Researcher: How does a binder cover a surface where exposed hydrophobic side chains lie among lysines and arginines? That is the problem at this site on a GIY-YIG domain-containing protein from Pseudomonadota.

The target is: MKQWYFYILENNGCTYAGVSPEPYRRLRQHNQEIKGGAKYTTSKSPEWRHLCIVEGFRTKIEAMQFEWAVKHAPPRNVGGIISRIRKMYTVCCREKWTSKAPLAREVPLTIHWHLPIADHPVNTLPSYVNEQVTRH

The starting design, a 78-residue minibinder, is: SLEDELDELFEEIKDRILELQDRMYNELQGRFAEAVSRSGDESERDLEIFDEGFEAKREDVFEGFFALMQSIDEAAAQ

Predicted complex (target, then binder):
């Protein structure tokens, strides 16, 4: 059974969030090195890079529920790197990511940051959500 | 493999649904905000109710899509 990941991409201040069993191959699609990128990402220059990759989902459904929750966390139509990160943290703090998701504490997550960030408000994340810095 | 091909297809469909829903939201919210403003009875609460309702409907659609995906995966594994 393959693992599914949630990821956030960054490109010149723009962000894109998605899920994939192969986030590095998916990045190549978004950068138009191979077919299959999203309409939004292919409308931008091919300079997408991972901001973070999140693991710990037990099923692809759980990863997709998390993705949906992050993409639709309020406030609506507020974008950018900081806003996307705050929305992800907000979702991590929910009891359930969506109405049909399992209890978040039953699905411990690890956020792998691909950029070094100094703003880790540790007291805003549950004890079952971990953060690590990942070298490229 | 069939599993890999199905996963790739579902990922592409999911991305397409998300993009469509974002365009639908922007169009409908804009029209609703204009209607509220023209009535002269504008309320920030009315706009919040619209957003909450739209978000709940979007979530229901995606939970249904997730259930369909699971059913297809189970059938393919037989």
């Amino acid at each position: 059974m393959k693992q599914w990941y949630f990821y956030i991409l960054e490109n010149n201040g723009c962000t894109y969030a998605g899920v994939s069993p192969e986030p590095y191959r998916r990045l190549r699609q978004h950068n138009q090195e191979i077919k299959g990128g999203a309409k939004y990402t292919t409308s931008k220059s091919p300079e997408w890079r991972h901001l973070c990759i999140v693991e710990g989902f037990r099923t692809k459904i759980e990863a997709m529920q998390f993705e949906w929750a992050v993409k639709h966390a309020p406030p609506r139509n507020v974008g950018g790197i900081i806003s996307r990160i705050r929305k992800m943290y907000t979702v991590c703090c929910r009891e359930k990511w969506t109405s049909k998701a399992p209890l978040a504490r039953e699905v411990p997550l690890t956020i792998h940051w691909h950029l070094p960030i100094a703003d880790h408000p540790v007291n805003t994340l549950p004890s079952y959500v971990n953060e690590q810095v990942t070298r490229h | 493999s069939l599993e890999d091909e199905l996963d790739e297809l579902f990922e592409e469909i999911k991305d397409r649904i998300l993009e469509l829903q974002d365009r639908m939201y922007n169009e409908l919210q804009g029209r609703f905000a204009e209607a509220v403003s023209r009535s002269g009875d504008e309320s920030e609460r009315d706009l919040e109710i619209f957003d909450e309702g739209f978000e709940a409907k979007r979530e229901d659609v995606f939970e249904g899509f997730f259930a369909l995906m699971q059913s297809i995966d189970e059938a393919a594994a037989q």

Modeller: It lays two helices against the site, presenting both charged and nonpolar side chains. Every structure here is computed, and every verdict rests on predicted interface quality rather than measured affinity.

Researcher: Take the binder's N26->H, in helix 1. The asparagine has no lasting contact with the target.

Modeller: Predicted affinity is essentially unchanged, so N26 stays. Histidine finds no regular partner either.

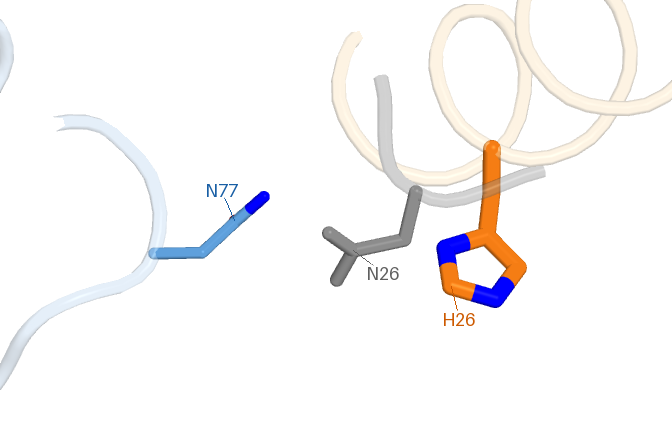
N26->H near target N77, with the old side chain gray, the new one orange and target residues blue. Each close-up shows one of several predicted models, with close polar atoms joined by dashes; a bond that most other predictions lack is treated as absent in the text.

Researcher: What about E11->M, in helix 1? The glutamate only grazes target V19 and R26.

Modeller: Predicted affinity increases greatly, making this the best design so far. Methionine rests against target W4, and binder E55 gains contact with target W68. A flexible nonpolar chain probably suits the indole of W4 better than a poorly paired charge does.

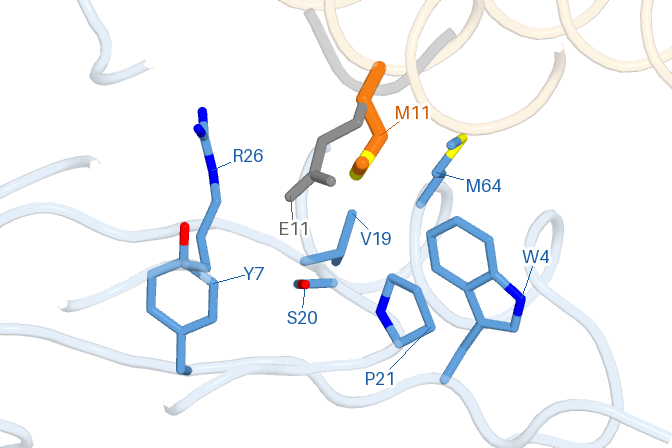
E11->M among target W4, V19, P21 and R26.

Researcher: With M11 in place, what does K14->L do? This helix 1 lysine touches target M64 and forms a salt bridge with E67, though it lies near the target's positive K71.

Modeller: It is predicted to weaken binding sharply, so K14 stays. Leucine keeps only the M64 contact. Losing the salt bridge apparently outweighs any relief from repulsion.

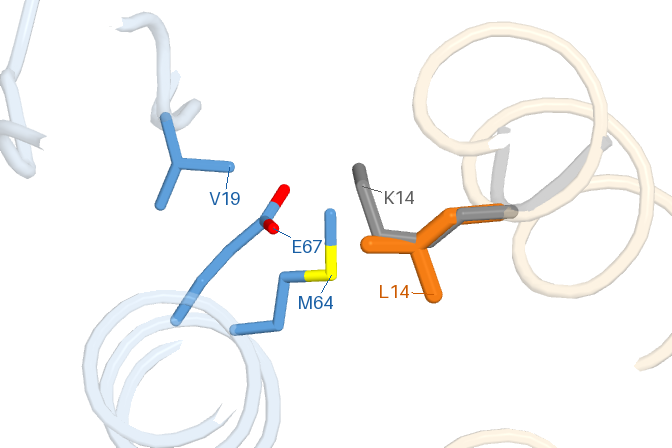
K14->L beside target V19, M64 and E67.

Researcher: And L18->H? The leucine, in helix 1, just brushes target E67, W68, K71 and H72.

Modeller: The mutation is computed to be favorable and is carried forward. Histidine settles against target K71, although binder E55 loses its contact with target W68. It may simply fit this partly charged patch better than branched leucine.

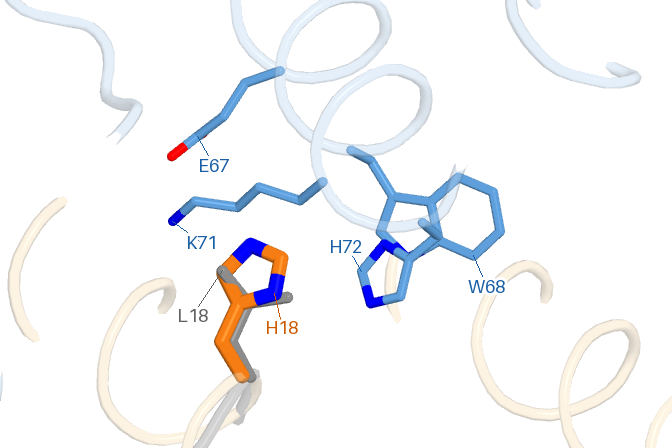
L18->H facing target E67, W68, K71 and H72.

Researcher: D7->R reverses a charge in helix 1. The aspartate forms salt bridges with target K2 and K60 and touches W4.

Modeller: This mutant badly underperforms in silico and is dropped. No reliable bound arrangement emerges, so the arginine's contacts cannot be described. Replacing an acid between lysines with a cation plausibly turns attraction into repulsion.

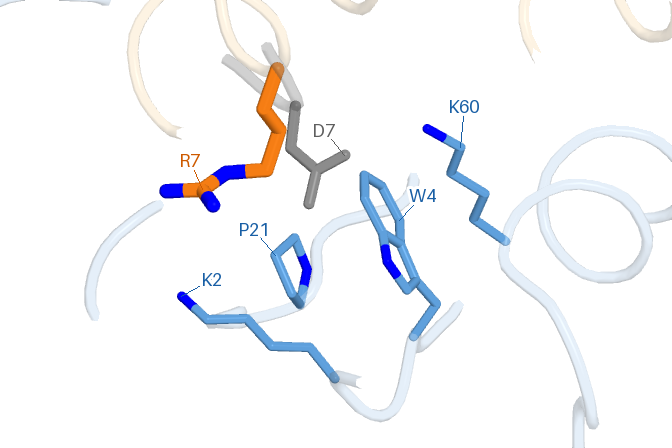
D7->R with target K2, W4, P21 and K60.

Researcher: What about N26->T, where the binder's asparagine still has no settled partner?

Modeller: It is computed to be neutral and is not kept. Threonine does not engage the target either. Binder F10 picks up a contact with target K60, without evident benefit.

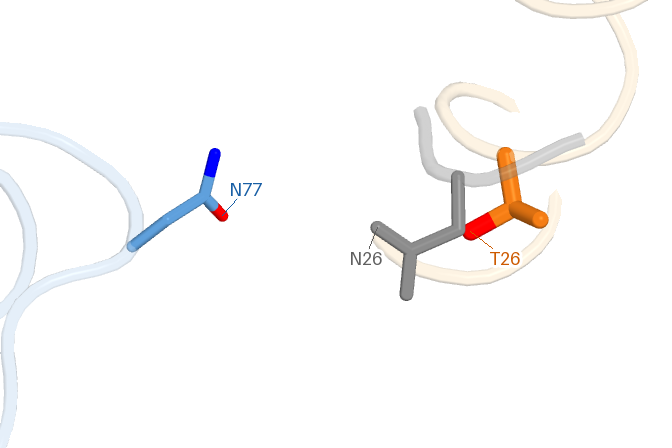
N26->T near target N77.

Researcher: How does H18->M fare? The binder's histidine leans on target K71.

Modeller: It performs about as well in silico as the best design so far, so H18 remains. Methionine lies against target W68, K71 and H72. Since both residues reach K71, the advantage over leucine probably reflects fit more than any chemistry unique to histidine.

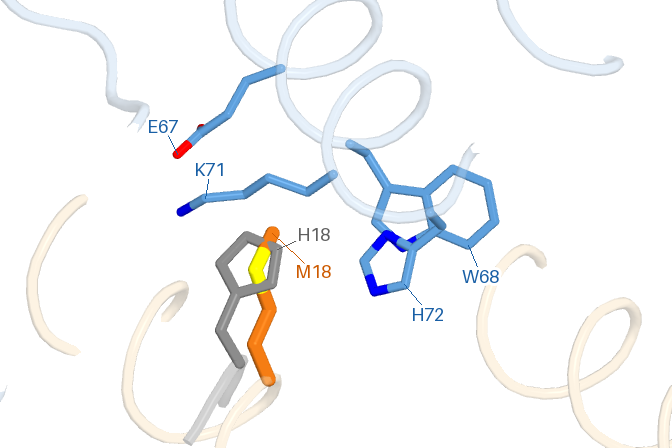
H18->M beside target E67, W68, K71 and H72.

Researcher: And K14->V, replacing the binder lysine that touches target M64 and pairs with E67?

Modeller: Predicted affinity decreases, and lysine is retained. Valine reaches only M64. Binder D15 gains a hydrogen bond to target Y16, and binder H18 meets target W68, but these seem not to make up for the salt bridge, which neither valine nor leucine can form.

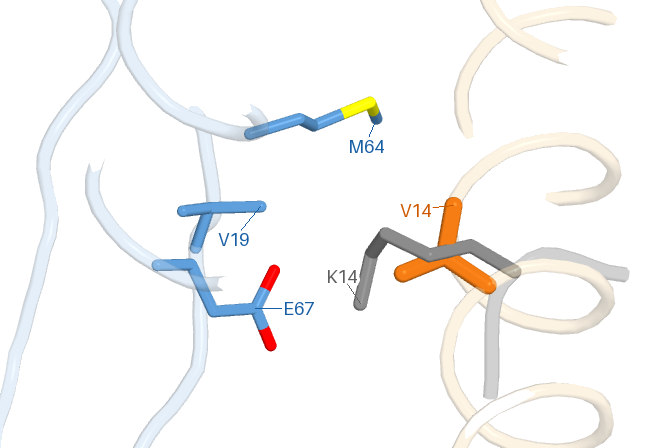
K14->V with target V19, M64 and E67.

Researcher: In helix 2, S71->R replaces a serine that makes no consistent target contact.

Modeller: It is expected to make little difference, and S71 stays. Even the longer arginine finds no partner, suggesting that this position lies outside the interface.

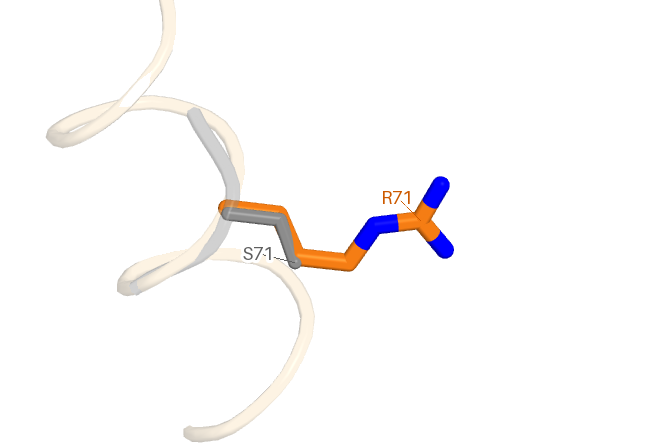
S71->R, with no target residue near enough to be drawn.

Researcher: What about D73->R, in the same helix? The aspartate forms a salt bridge with target K60.

Modeller: That is computed to be strongly unfavorable, so D73 stays. Arginine still touches K60, but now sets positive charge beside positive charge, the likely cause. Binder M11 also loses a contact with target P21.

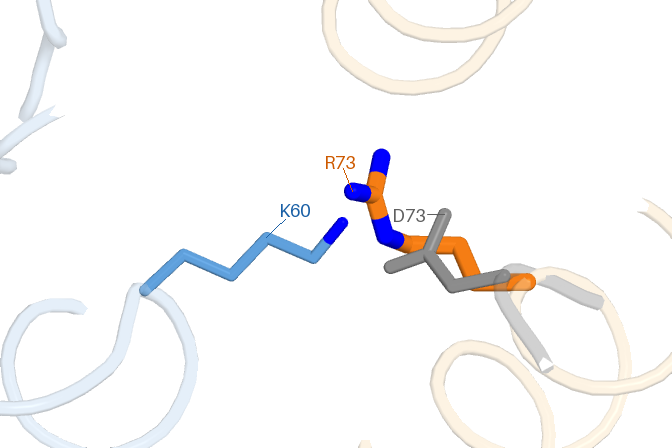
D73->R next to target K60.

Researcher: E63->P is also in helix 2. The glutamate hydrogen-bonds to target Q65 and T98 and lies against Q65 and K100.

Modeller: It is expected to hurt considerably and is set aside. Proline retains only the K100 contact, although binder H18 gains one with target W68. The hydrogen bonds are gone, and proline, lacking a backbone amide hydrogen, may also distort the helix. This mutant cannot separate those effects.

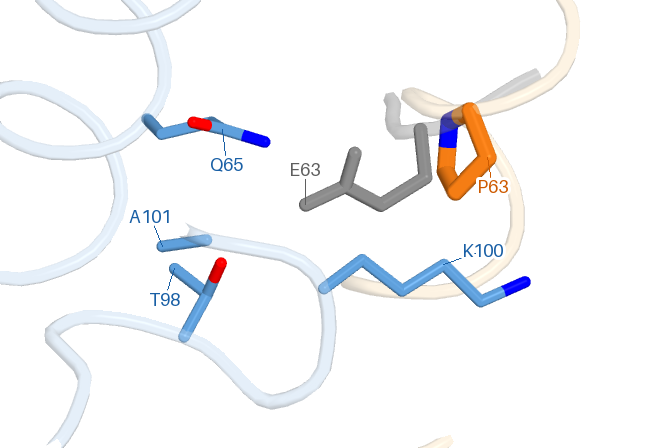
E63->P among target Q65, T98 and K100.

Researcher: What happens with M69->R? This helix 2 methionine sits against target K60 and M64.

Modeller: It is predicted to weaken binding, so M69 stays. Arginine touches target K60 and I61 but leaves M64. Binder E3 gains a salt bridge to K60, while binder M11 loses target P21. The likely cost is exchanging a hydrophobic contact for a like charge beside K60.

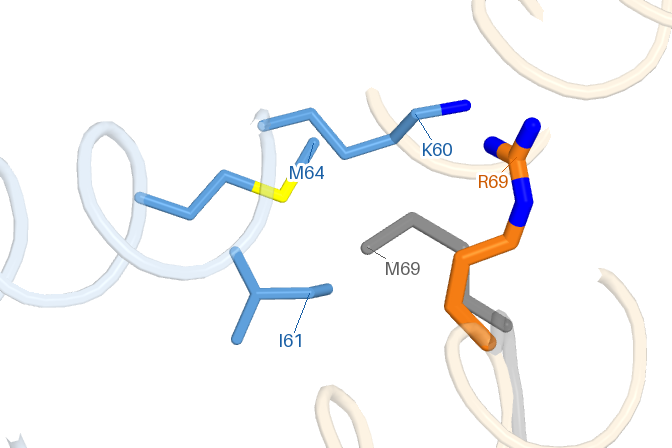
M69->R beside target K60, I61 and M64.

Researcher: And D15->N, in helix 1? The aspartate pairs with target R26 but is also near the target's negative E67.

Modeller: Predicted affinity holds roughly level, and D15 is retained. Asparagine only skims target Y16 and R26. Removing the charge removes both an attraction and a repulsion, which may cancel.

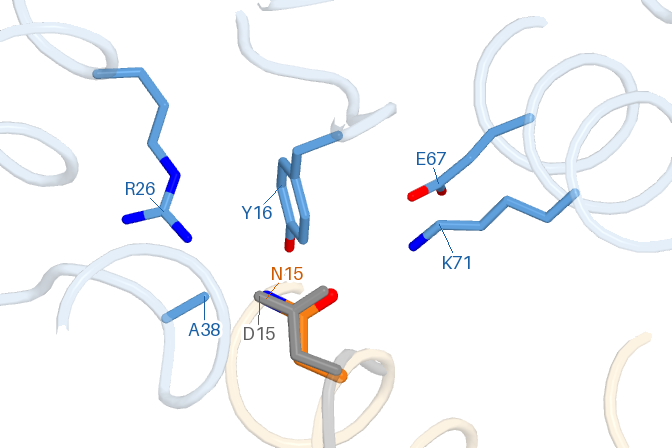
D15->N with target Y16, R26 and E67.

Researcher: Consider F66->N. The phenylalanine, in helix 2, covers target I61, M64 and Q65.

Modeller: The mutant underperforms in silico, so F66 stays. Asparagine contacts only I61, while binder F62 picks up target M64 and Q65. Even with that help, a small polar amide seems a poor substitute for a broad ring on this largely nonpolar patch.

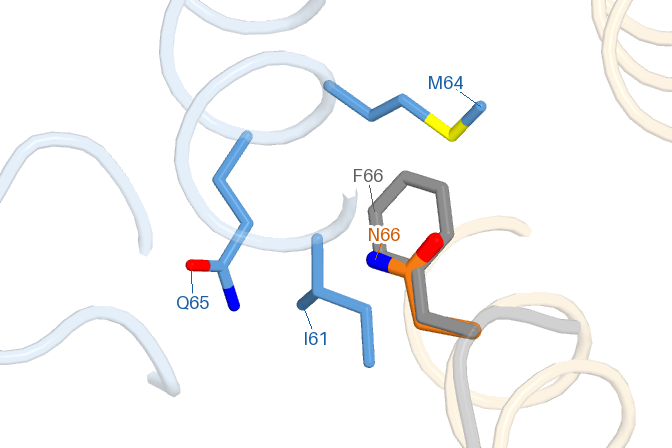
F66->N facing target I61, M64 and Q65.

Researcher: What about E55->L? This helix 2 glutamate forms a salt bridge with target R76.

Modeller: It is predicted to strengthen binding, and joins M11 and H18 in the best design so far. Leucine rests on target W68. Binder H18 gains contacts with target E67 and W68, and binder Q21 hydrogen-bonds to W68. Binder K14 is no longer near target K71, while binder E63 loses its hydrogen bond to target T98. Enclosing the tryptophan is probably worth more than the old salt bridge.

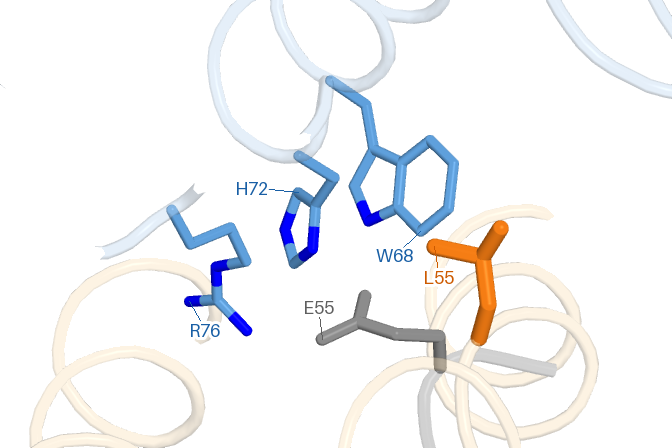
E55->L near target W68, H72 and R76.

Researcher: From there, what does E48->D do? The glutamate, in helix 2, hydrogen-bonds to the backbone of target N77.

Modeller: Predicted affinity decreases, so E48 stays. Aspartate makes no lasting contact, probably because it is a methylene too short. Binder L55 gains target H72, but binder H18 loses contact with target E67, and binder Q21 loses its hydrogen bonds to target W68 and H72.

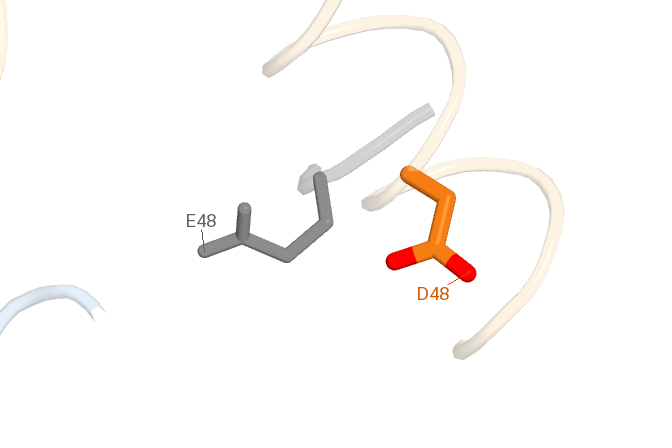
E48->D, with the old binder laid onto the new pose and no target residue near enough to be drawn.

Researcher: And F10->Y, in helix 1? The phenylalanine lies against target K60.

Modeller: It is computed to be unfavorable and is not kept. Tyrosine hardly reaches K60, and binder H18, Q21 and L55 change contacts just as they do with E48->D. The added hydroxyl may displace the ring, though the local contacts do not explain those distant changes.

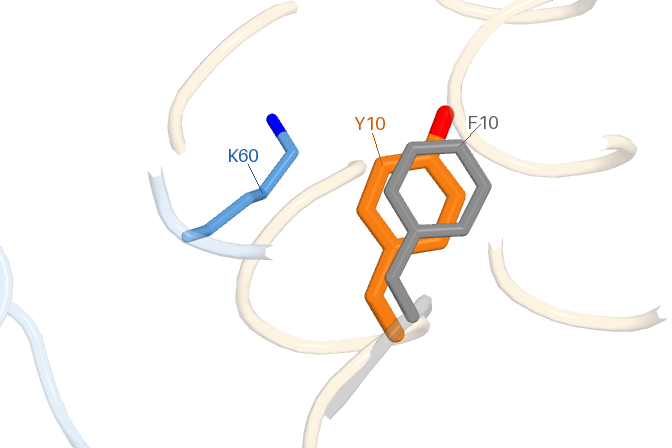
F10->Y beside target K60.

Researcher: How about Q21->Y? This helix 1 glutamine hydrogen-bonds to target W68 and H72 and rests against H72.

Modeller: Predicted affinity decreases steeply, so Q21 stays. Tyrosine finds no stable contact. Binder H18 loses its contact with target E67, binder D22 its salt bridge to target R76, and binder E59 its hydrogen bond to the target's K100 backbone. Binder L55 and E63 gain contacts with target H72 and T98, respectively. The bulky ring probably cannot reproduce the amide's hydrogen bonds and unsettles its surroundings.

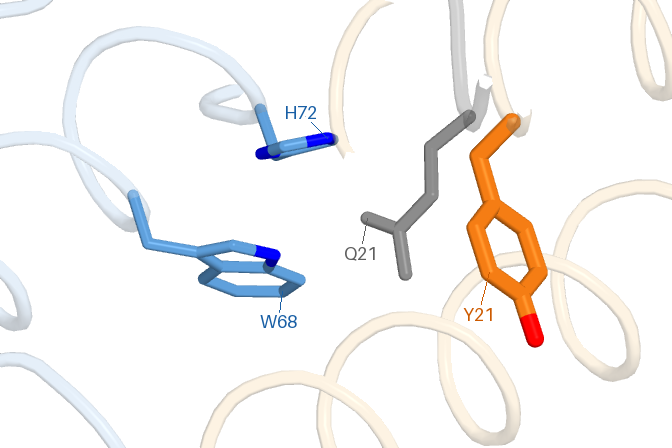
Q21->Y facing target W68 and H72.

Researcher: Which design is best overall?

Modeller: The one combining E11->M, L18->H and E55->L. It far outperforms the starting design in silico, and its interface is predicted with confidence.

Its sequence is: SLEDELDELFMEIKDRIHELQDRMYNELQGRFAEAVSRSGDESERDLEIFDEGFLAKREDVFEGFFALMQSIDEAAAQ

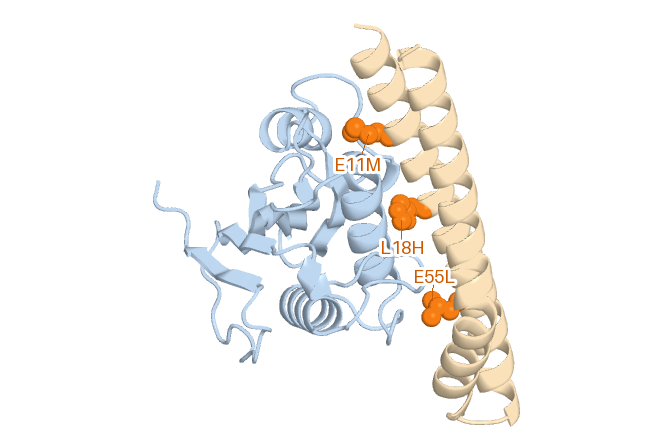
The whole final complex, with the target pale blue, the binder pale orange and the side chains from E11->M, L18->H and E55->L as orange spheres.

Researcher: So what does this target want from a binder?

Modeller: The predictions favor nonpolar side chains on its exposed hydrophobic patches: binder M11 on target W4, binder L55 on target W68, and binder F66 and M69 over target I61 and M64. Binder position 18 does about equally well with histidine or methionine against target K71, and position 10 prefers phenylalanine to tyrosine.

Around those patches, they favor matched charges and hydrogen bonds of suitable reach. Binder D7 pairs with target K2 and K60, binder D73 with K60, and binder K14 with target E67. Binder Q21 bonds to target W68 and H72, binder E48 to the target's N77 backbone, and binder E63 to target Q65.

They disfavor arginine near target K60 and, on the binder, an aliphatic residue at 14, a bulky ring at 21, a shorter acid at 48, proline at 63 and a small polar residue at 66. The mutations tried at binder positions 15, 26 and 71 leave predicted binding about the same.